Side-chain changes in a minibinder against a Pseudomonas phage tail assembly protein

A loop arginine stood out in the site on the target, a phage tail assembly protein from Pseudomonas. It placed a positive charge among several acidic residues, near the leucines and alanines of the neighbouring helices.

Target sequence: MSDLSSSRVLNLDGREIIVRELTVAGVRQMLMPDATDDVVGAALFEEVRLVDLQRMTSLSTEDVESLRPSQLRQVLDACREMNRDFFAMLARLASIQGKR

Starting binder, 88 residues: GEREREREREEAGNIAVFLFRQKAVKMFHKMLEALADGDKEEGFRLLGDFADYYKESVREHAVNEQDKKNYREVFLRFKKLFLKEAAQ

Co-folded model of the target and the binder:
Amino acid sequence: MSDLSSSRVLNLDGREIIVRELTVAGVRQMLMPDATDDVVGAALFEEVRLVDLQRMTSLSTEDVESLRPSQLRQVLDACREMNRDFFAMLARLASIQGKR
Amino acid sequence: GEREREREREEAGNIAVFLFRQKAVKMFHKMLEALADGDKEEGFRLLGDFADYYKESVREHAVNEQDKKNYREVFLRFKKLFLKEAAQ
Repeated sequence: MSDLSSSRVLNLDGREIIVRELTVAGVRQMLMPDATDDVVGAALFEEVRLVDLQRMTSLSTEDVESLRPSQLRQVLDACREMNRDFFAMLARLASIQGKR
Repeated sequence: GEREREREREEAGNIAVFLFRQKAVKMFHKMLEALADGDKEEGFRLLGDFADYYKESVREHAVNEQDKKNYREVFLRFKKLFLKEAAQ
């Protein structure tokens, strides 16, 4: 798989963060319940938990702890671009459940 | 077979809980906004809405005891956080 088709690199304060498209198996793993109890990680972004960003990228836990929320938002935006079909699926399912 | 149907039910349940969490975070942010505005009464009304949504979600979507526990953990986490902030 070429870098041009399946990944993107962000540079945040001199750190190179790789953003990837999830495989189908990765999507299934992301949807599984998460045993980690991190208040900030669970509540900072509506779209995903911070651990979910790590699933779609090369972010380490140390990276997450040292980056600002605005920088993590840039990562999330790139994740949404690289994973358009996944996020579209979630939005469609949320709309269906909300409308009844 | 039976194992395949069980996996399909588990996957459907995981998706439903994942979507519940997304909306739960949105509702939690609105509860916190009410506190920031000084309107504790609105914050508690919104908590009531969240509790209703939780009960409805479990009734409509939970397919086993593990799903019910997953919903409960999300609900209690945000309820507890809200109550802690409201007590400030």

All structures and binding outcomes here were computed, and none was measured. The binder met the target mainly through helix 1, with support from helix 3. Each mutant was built on the incumbent, the best design up to that point, and compared with it. Target residues are labelled as such, and all others are the binder's.

The first mutant combined F18→Y in helix 1 with E73→R in helix 3. F18 had rested on target M30, L31 and L90, while E73 had no consistent partner. Predicted binding improved, and this became the incumbent. Y18 lay against target L31, R49, D52 and L90 and hydrogen-bonded to that aspartate, while R73 reached target A35 and N14 met target L31. A ring tipped with a hydroxyl plausibly suited this partly nonpolar, partly charged patch, though neither change was tested alone.

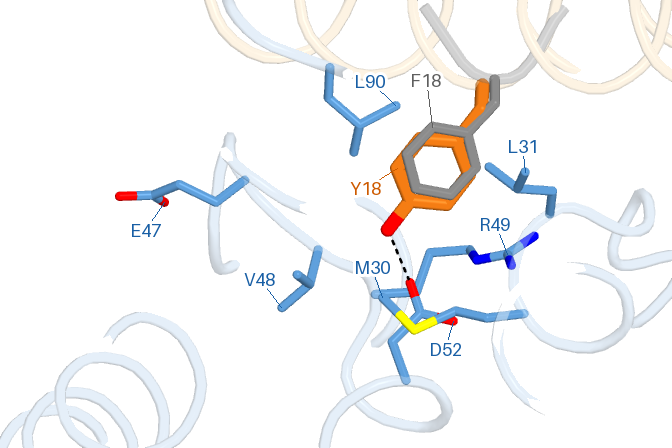
F18→Y near target M30, L31, R49, D52 and L90, with the old side chain gray, the new one orange and the target's residues blue. Here and below, any dashes link polar atoms that lie close in one sampled model; a bond that most other predictions lack is treated as absent in the text.

R21→D replaced a helix 1 arginine that hydrogen-bonded to the target backbone at A42 and E46 and lay against target V48 and the like-charged R49. The modelled interaction became far weaker. No reliable binding arrangement emerged. Reversing the charge might have relieved repulsion, but aspartate cannot donate hydrogen bonds to backbone carbonyls, which probably mattered more.

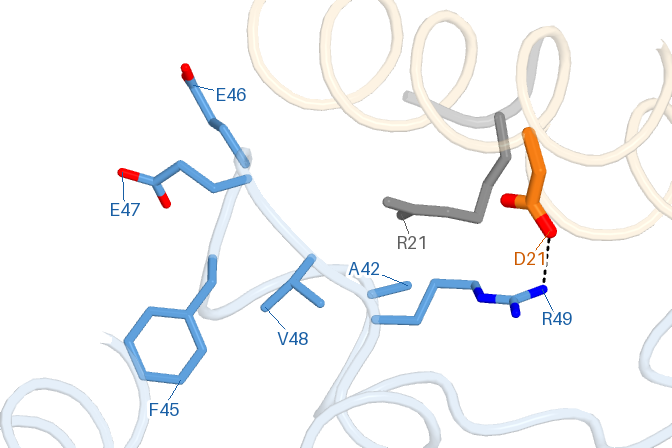
R21→D beside target A42, E46, V48 and R49.

Y18→R exchanged the ring that contacted target L31, R49, D52 and L90 for a flexible, positive side chain. Predicted affinity fell sharply. The binder could not be placed with confidence. Any attraction to target D52 was presumably outweighed by lost aromatic packing and the nearby charge of target R49.

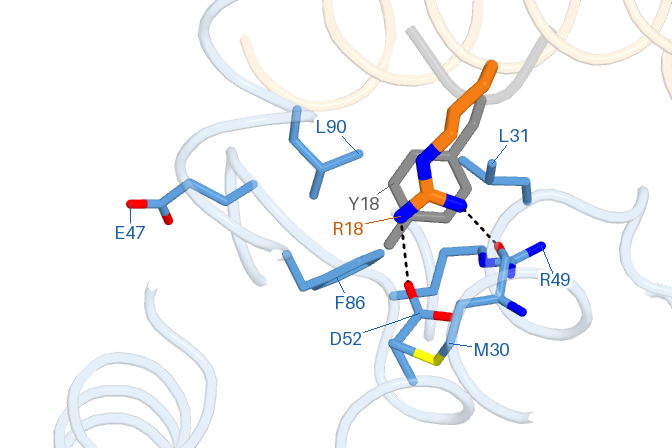
Y18→R among target L31, R49, D52 and L90.

Q22→N shortened a helix 1 amide that touched target E47 and hydrogen-bonded to its backbone. This mutant was a poorer predicted binder. N22 only grazed target E46 and E47, apparently too short to keep the bond. New bonds from R21 to the target backbone at F45 and V48 did not compensate.

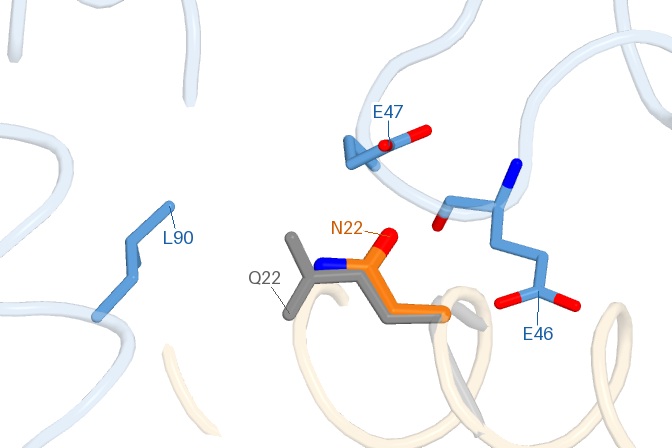
Q22→N with target E46, E47 and L90.

A16→L enlarged a helix 1 residue that just brushed target Q97. Predicted binding was essentially unchanged, so the incumbent stayed. L16 made fuller contact with target Q97, but H61 in helix 2 lost touch with it, and Q22 no longer packed against target E47. Gain and losses may have cancelled.

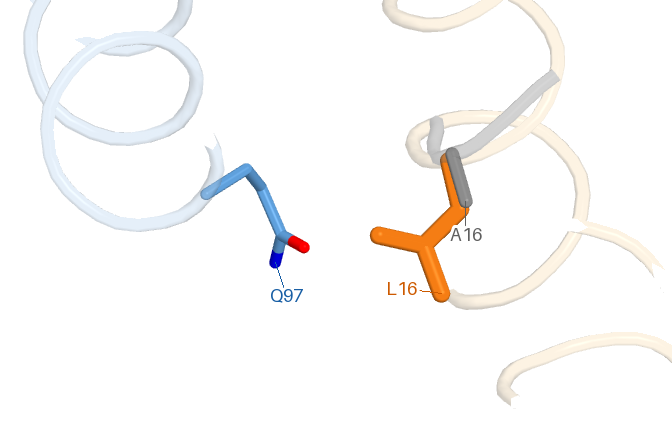
A16→L next to target Q97.

H29→R altered the helix 1 histidine that hydrogen-bonded to the backbone of target A43. The change was expected to hurt badly. It left no dependable model of the complex. Arginine can also donate hydrogen bonds, but may have been too long for this spot.

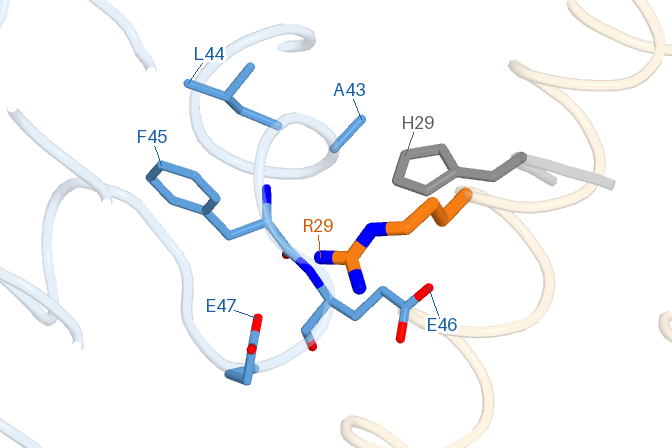
H29→R laid onto the incumbent's pose, near target A43, L44, F45 and E46.

L19→M in helix 1 was paired with N70→I in helix 3. L19 had sat against target L90, L93 and A94, and N70 against target P33. Predicted binding was greatly reduced. The binder's position became uncertain. A more flexible side chain at 19 or the loss of polarity at 70 could have been responsible, and their effects could not be separated.

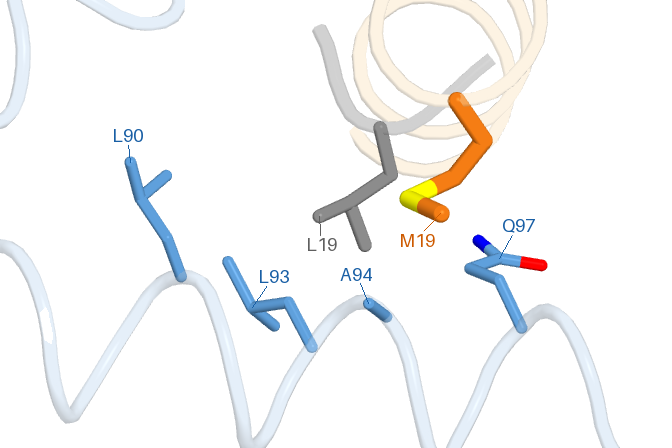
L19→M facing target L90, L93, A94 and Q97.

R21→I put a branched hydrocarbon in place of the arginine bonded to the target backbone at A42 and E46. The result was a far poorer predicted binder. No convincing complex formed in the model. Isoleucine removed the like charge beside target R49, but probably lacked both the reach and the donors this site needed.

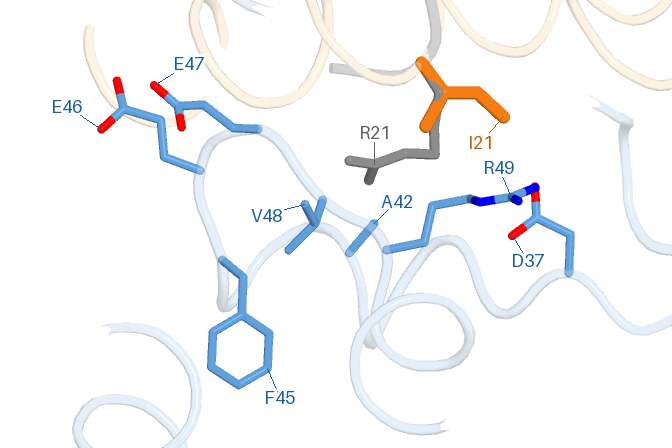
R21→I beside target A42, E46, V48 and R49.

E11→Y changed the helix 1 glutamate that formed a salt bridge with target R28. Predicted affinity decreased steeply. With no trustworthy placement to inspect, the likeliest explanation was the loss of the charge pair, which a neutral ring could not supply.

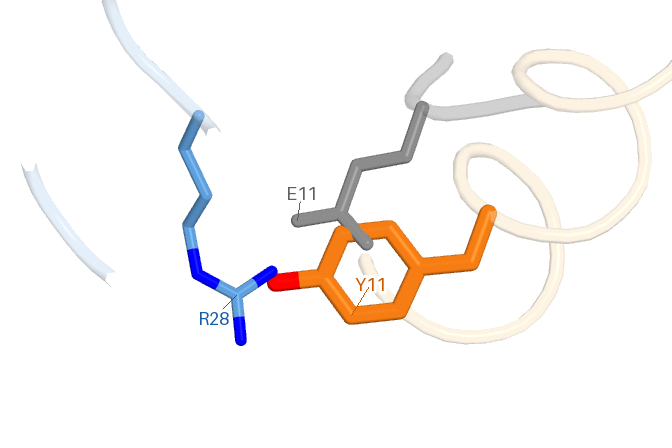
E11→Y laid onto the incumbent's pose, next to target R28.

Q22→M swapped the amide bonded to the backbone of target E47 for a nonpolar chain of similar length. The modelled interaction got weaker. M22 leaned on target L90 instead, and among other shifts Y18 lost its packing against target D52. Together with the asparagine mutant, this suggested that position 22 needed both length and a hydrogen-bonding tip.

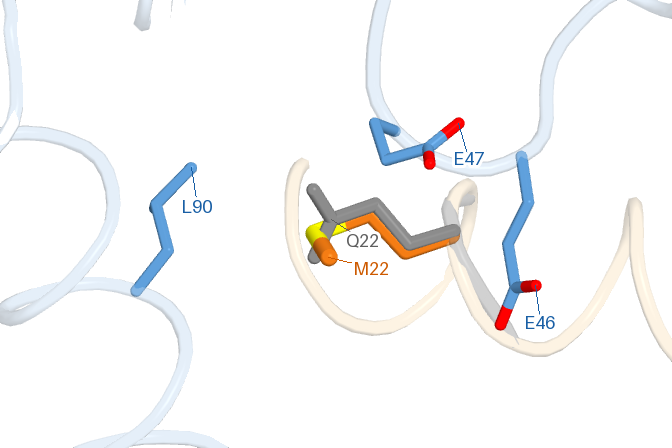
Q22→M with target E46, E47 and L90.

F28→D introduced an acid in helix 1 where the phenyl ring had covered target A43. A large drop in predicted affinity followed. The binder found no well-defined position. A short carboxylate probably gave up nonpolar packing while adding negative charge near an already acidic stretch of the target.

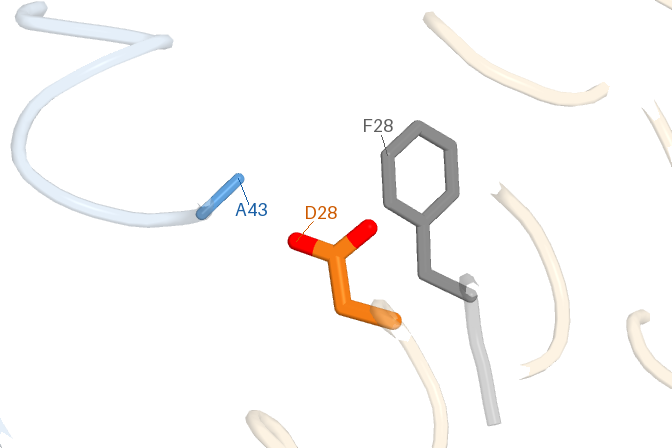
F28→D laid onto the incumbent's pose, by target A43.

R21→K kept the positive charge of the residue that ran along target V48 and R49 and bonded to the nearby backbone. Predicted binding was much reduced, and the docking was unreliable. Charge alone was evidently insufficient. As with aspartate and isoleucine, the missing feature seemed to be arginine's flat guanidinium group, which can engage several carbonyls at once.

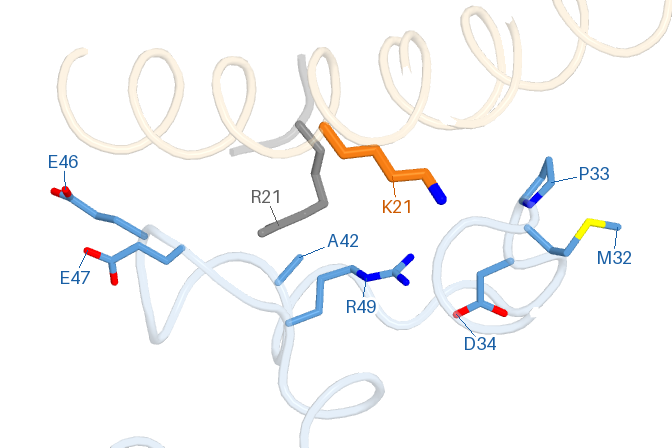
R21→K near target A42, E46, E47 and R49.

L19→W brought a bulky ring to the position nestled against target L90, L93 and A94. This was expected to hurt severely. No credible arrangement was found, perhaps because tryptophan could not fit where leucine had lain close to the target helix.

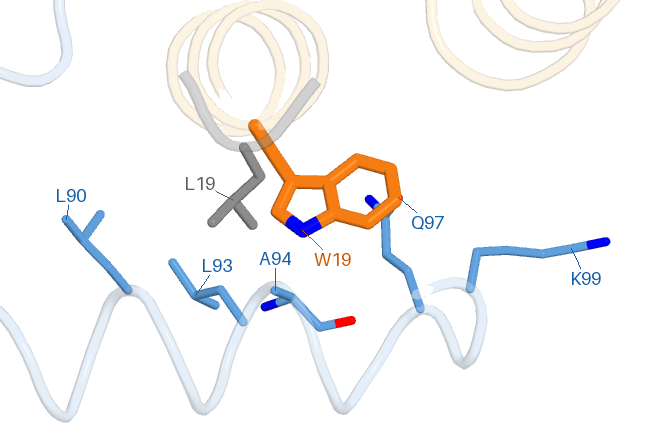
L19→W facing target L90, L93, A94 and Q97.

N14→S and Y18→Q were made together in helix 1. Both original residues touched target L31, and Y18 also met target R49, D52 and L90. The modelled interaction weakened greatly, leaving the complex unresolved. Loss of the ring would agree with the Y18→R result, although the serine may have contributed.

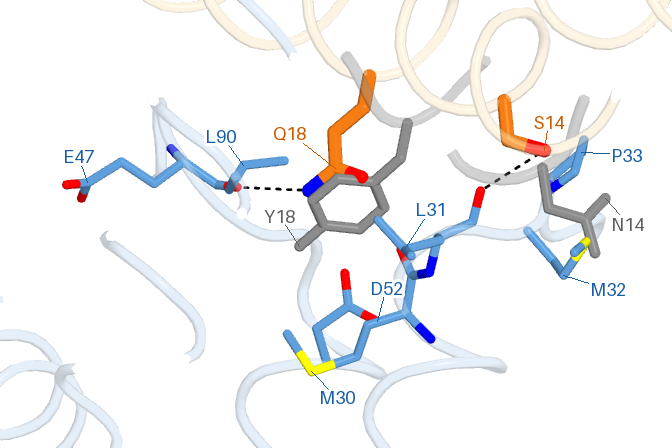
Y18→Q and N14→S with target L31, P33, D52 and L90.

N14→M came with H29→N, altering a contact with target L31 and a hydrogen bond to the backbone of target A43, respectively. The pair made a much poorer predicted binder. Its contacts could not be read reliably. Asparagine may have missed the geometry histidine provided, but an effect of the methionine could not be excluded.

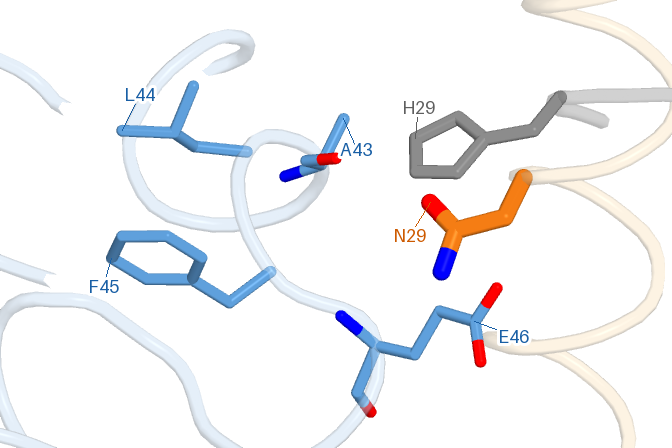
H29→N laid onto the incumbent's pose, near target A43, L44, F45 and E46.

V25→N placed an amide in helix 1 where valine had fitted against target A43 and E46. Predicted affinity decreased greatly. N25 did hydrogen-bond to the target backbone at A42 and F45, but Y18 lost its packing against target R49 and D52, and N14 left target L31. The new bonds probably did not repay the cost of burying a polar group and disturbing the fit elsewhere.

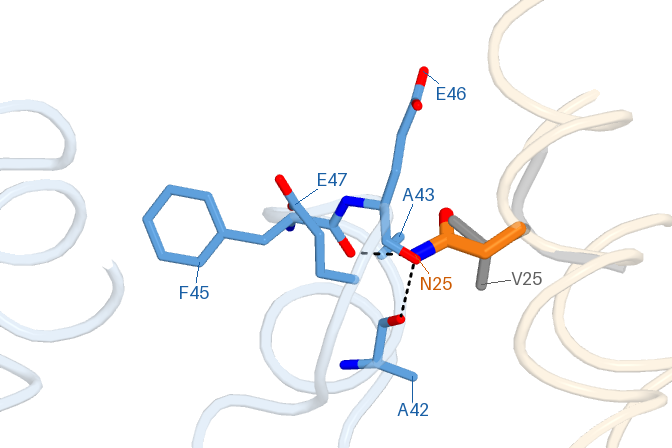
V25→N against target A42, A43, F45 and E46.

R77→M replaced a helix 3 arginine that formed a salt bridge with target D37, bonded to the backbone of target T36 and touched target A42. The modelled interaction got stronger, and the change was carried forward. M77 gave up the polar bonds and settled against target D37, V39 and A42. This surface seemed to reward nonpolar packing more than a charge pair that had to compete with water.

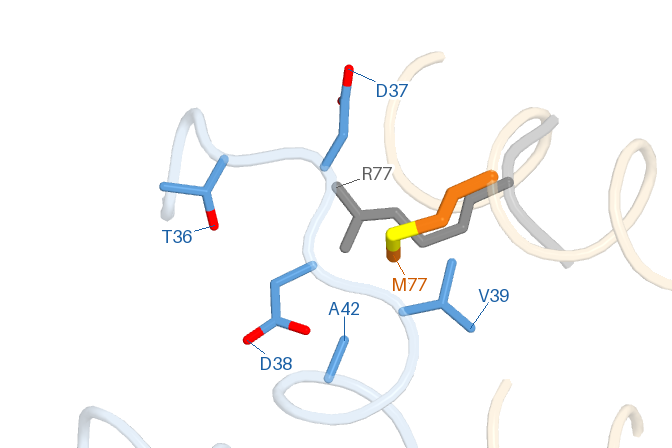
R77→M alongside target T36, D37, V39 and A42.

L81→A trimmed a helix 3 side chain that contacted target V39. Predicted affinity increased, making this the incumbent. A81 still touched target V39, and F28 now reached it too. The smaller residue may have let the valine sit more snugly between helices 1 and 3.

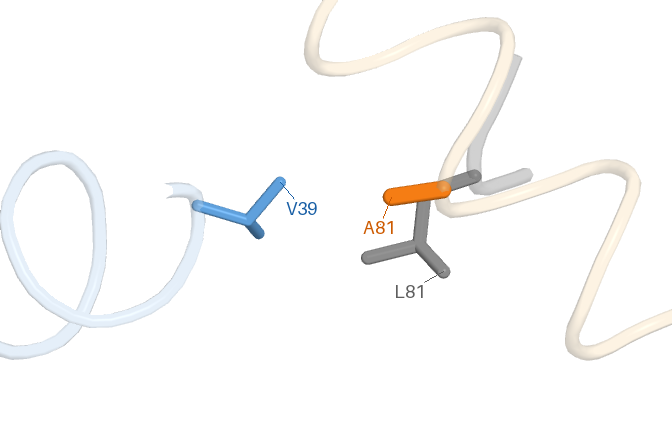
L81→A beside target V39.

E11→D shortened the acid paired with target R28. Predicted binding stayed about the same, and E11 was retained. D11 preserved the salt bridge, and N14 regained contact with target L31. Set beside the tyrosine mutant, this suggested that charge mattered more than length here.

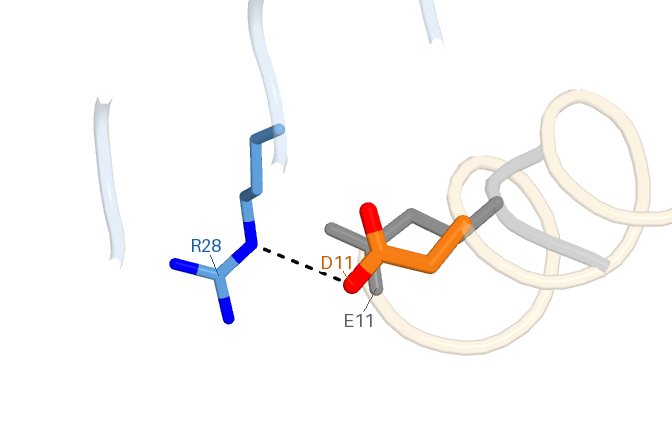
E11→D next to target R28.

The best design overall carried F18→Y, E73→R, R77→M and L81→A. It was a far better predicted binder than the start, and its interface was modelled with confidence.

Final sequence: GEREREREREEAGNIAVYLFRQKAVKMFHKMLEALADGDKEEGFRLLGDFADYYKESVREHAVNEQDKKNYRRVFLMFKKAFLKEAAQ

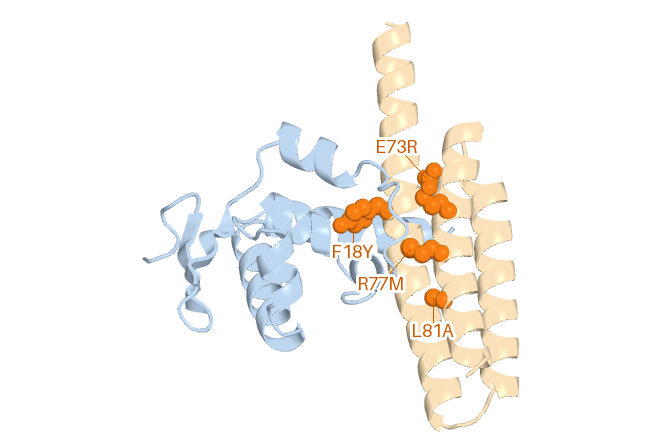
The final complex, with the target pale blue, the binder pale orange and the side chains that differ from the start as orange spheres.

The predictions favored a helix 1 that hydrogen-bonded to the target backbone from A42 to E47, using arginine at 21, glutamine at 22 and histidine at 29. Around these they favored an acid at 11 for target R28, an aromatic ring at 18 between target L31, D52 and L90, leucine at 19 against target L93 and A94, and nonpolar V25 and F28 over target A43. On helix 3, methionine at 77 and a small residue at 81 suited the surface around target V39. They argued against replacing R21 despite its like-charged neighbour, removing the charge at 11 or the ring at 18, adding bulk at 19, and putting polar groups at 25 or 28.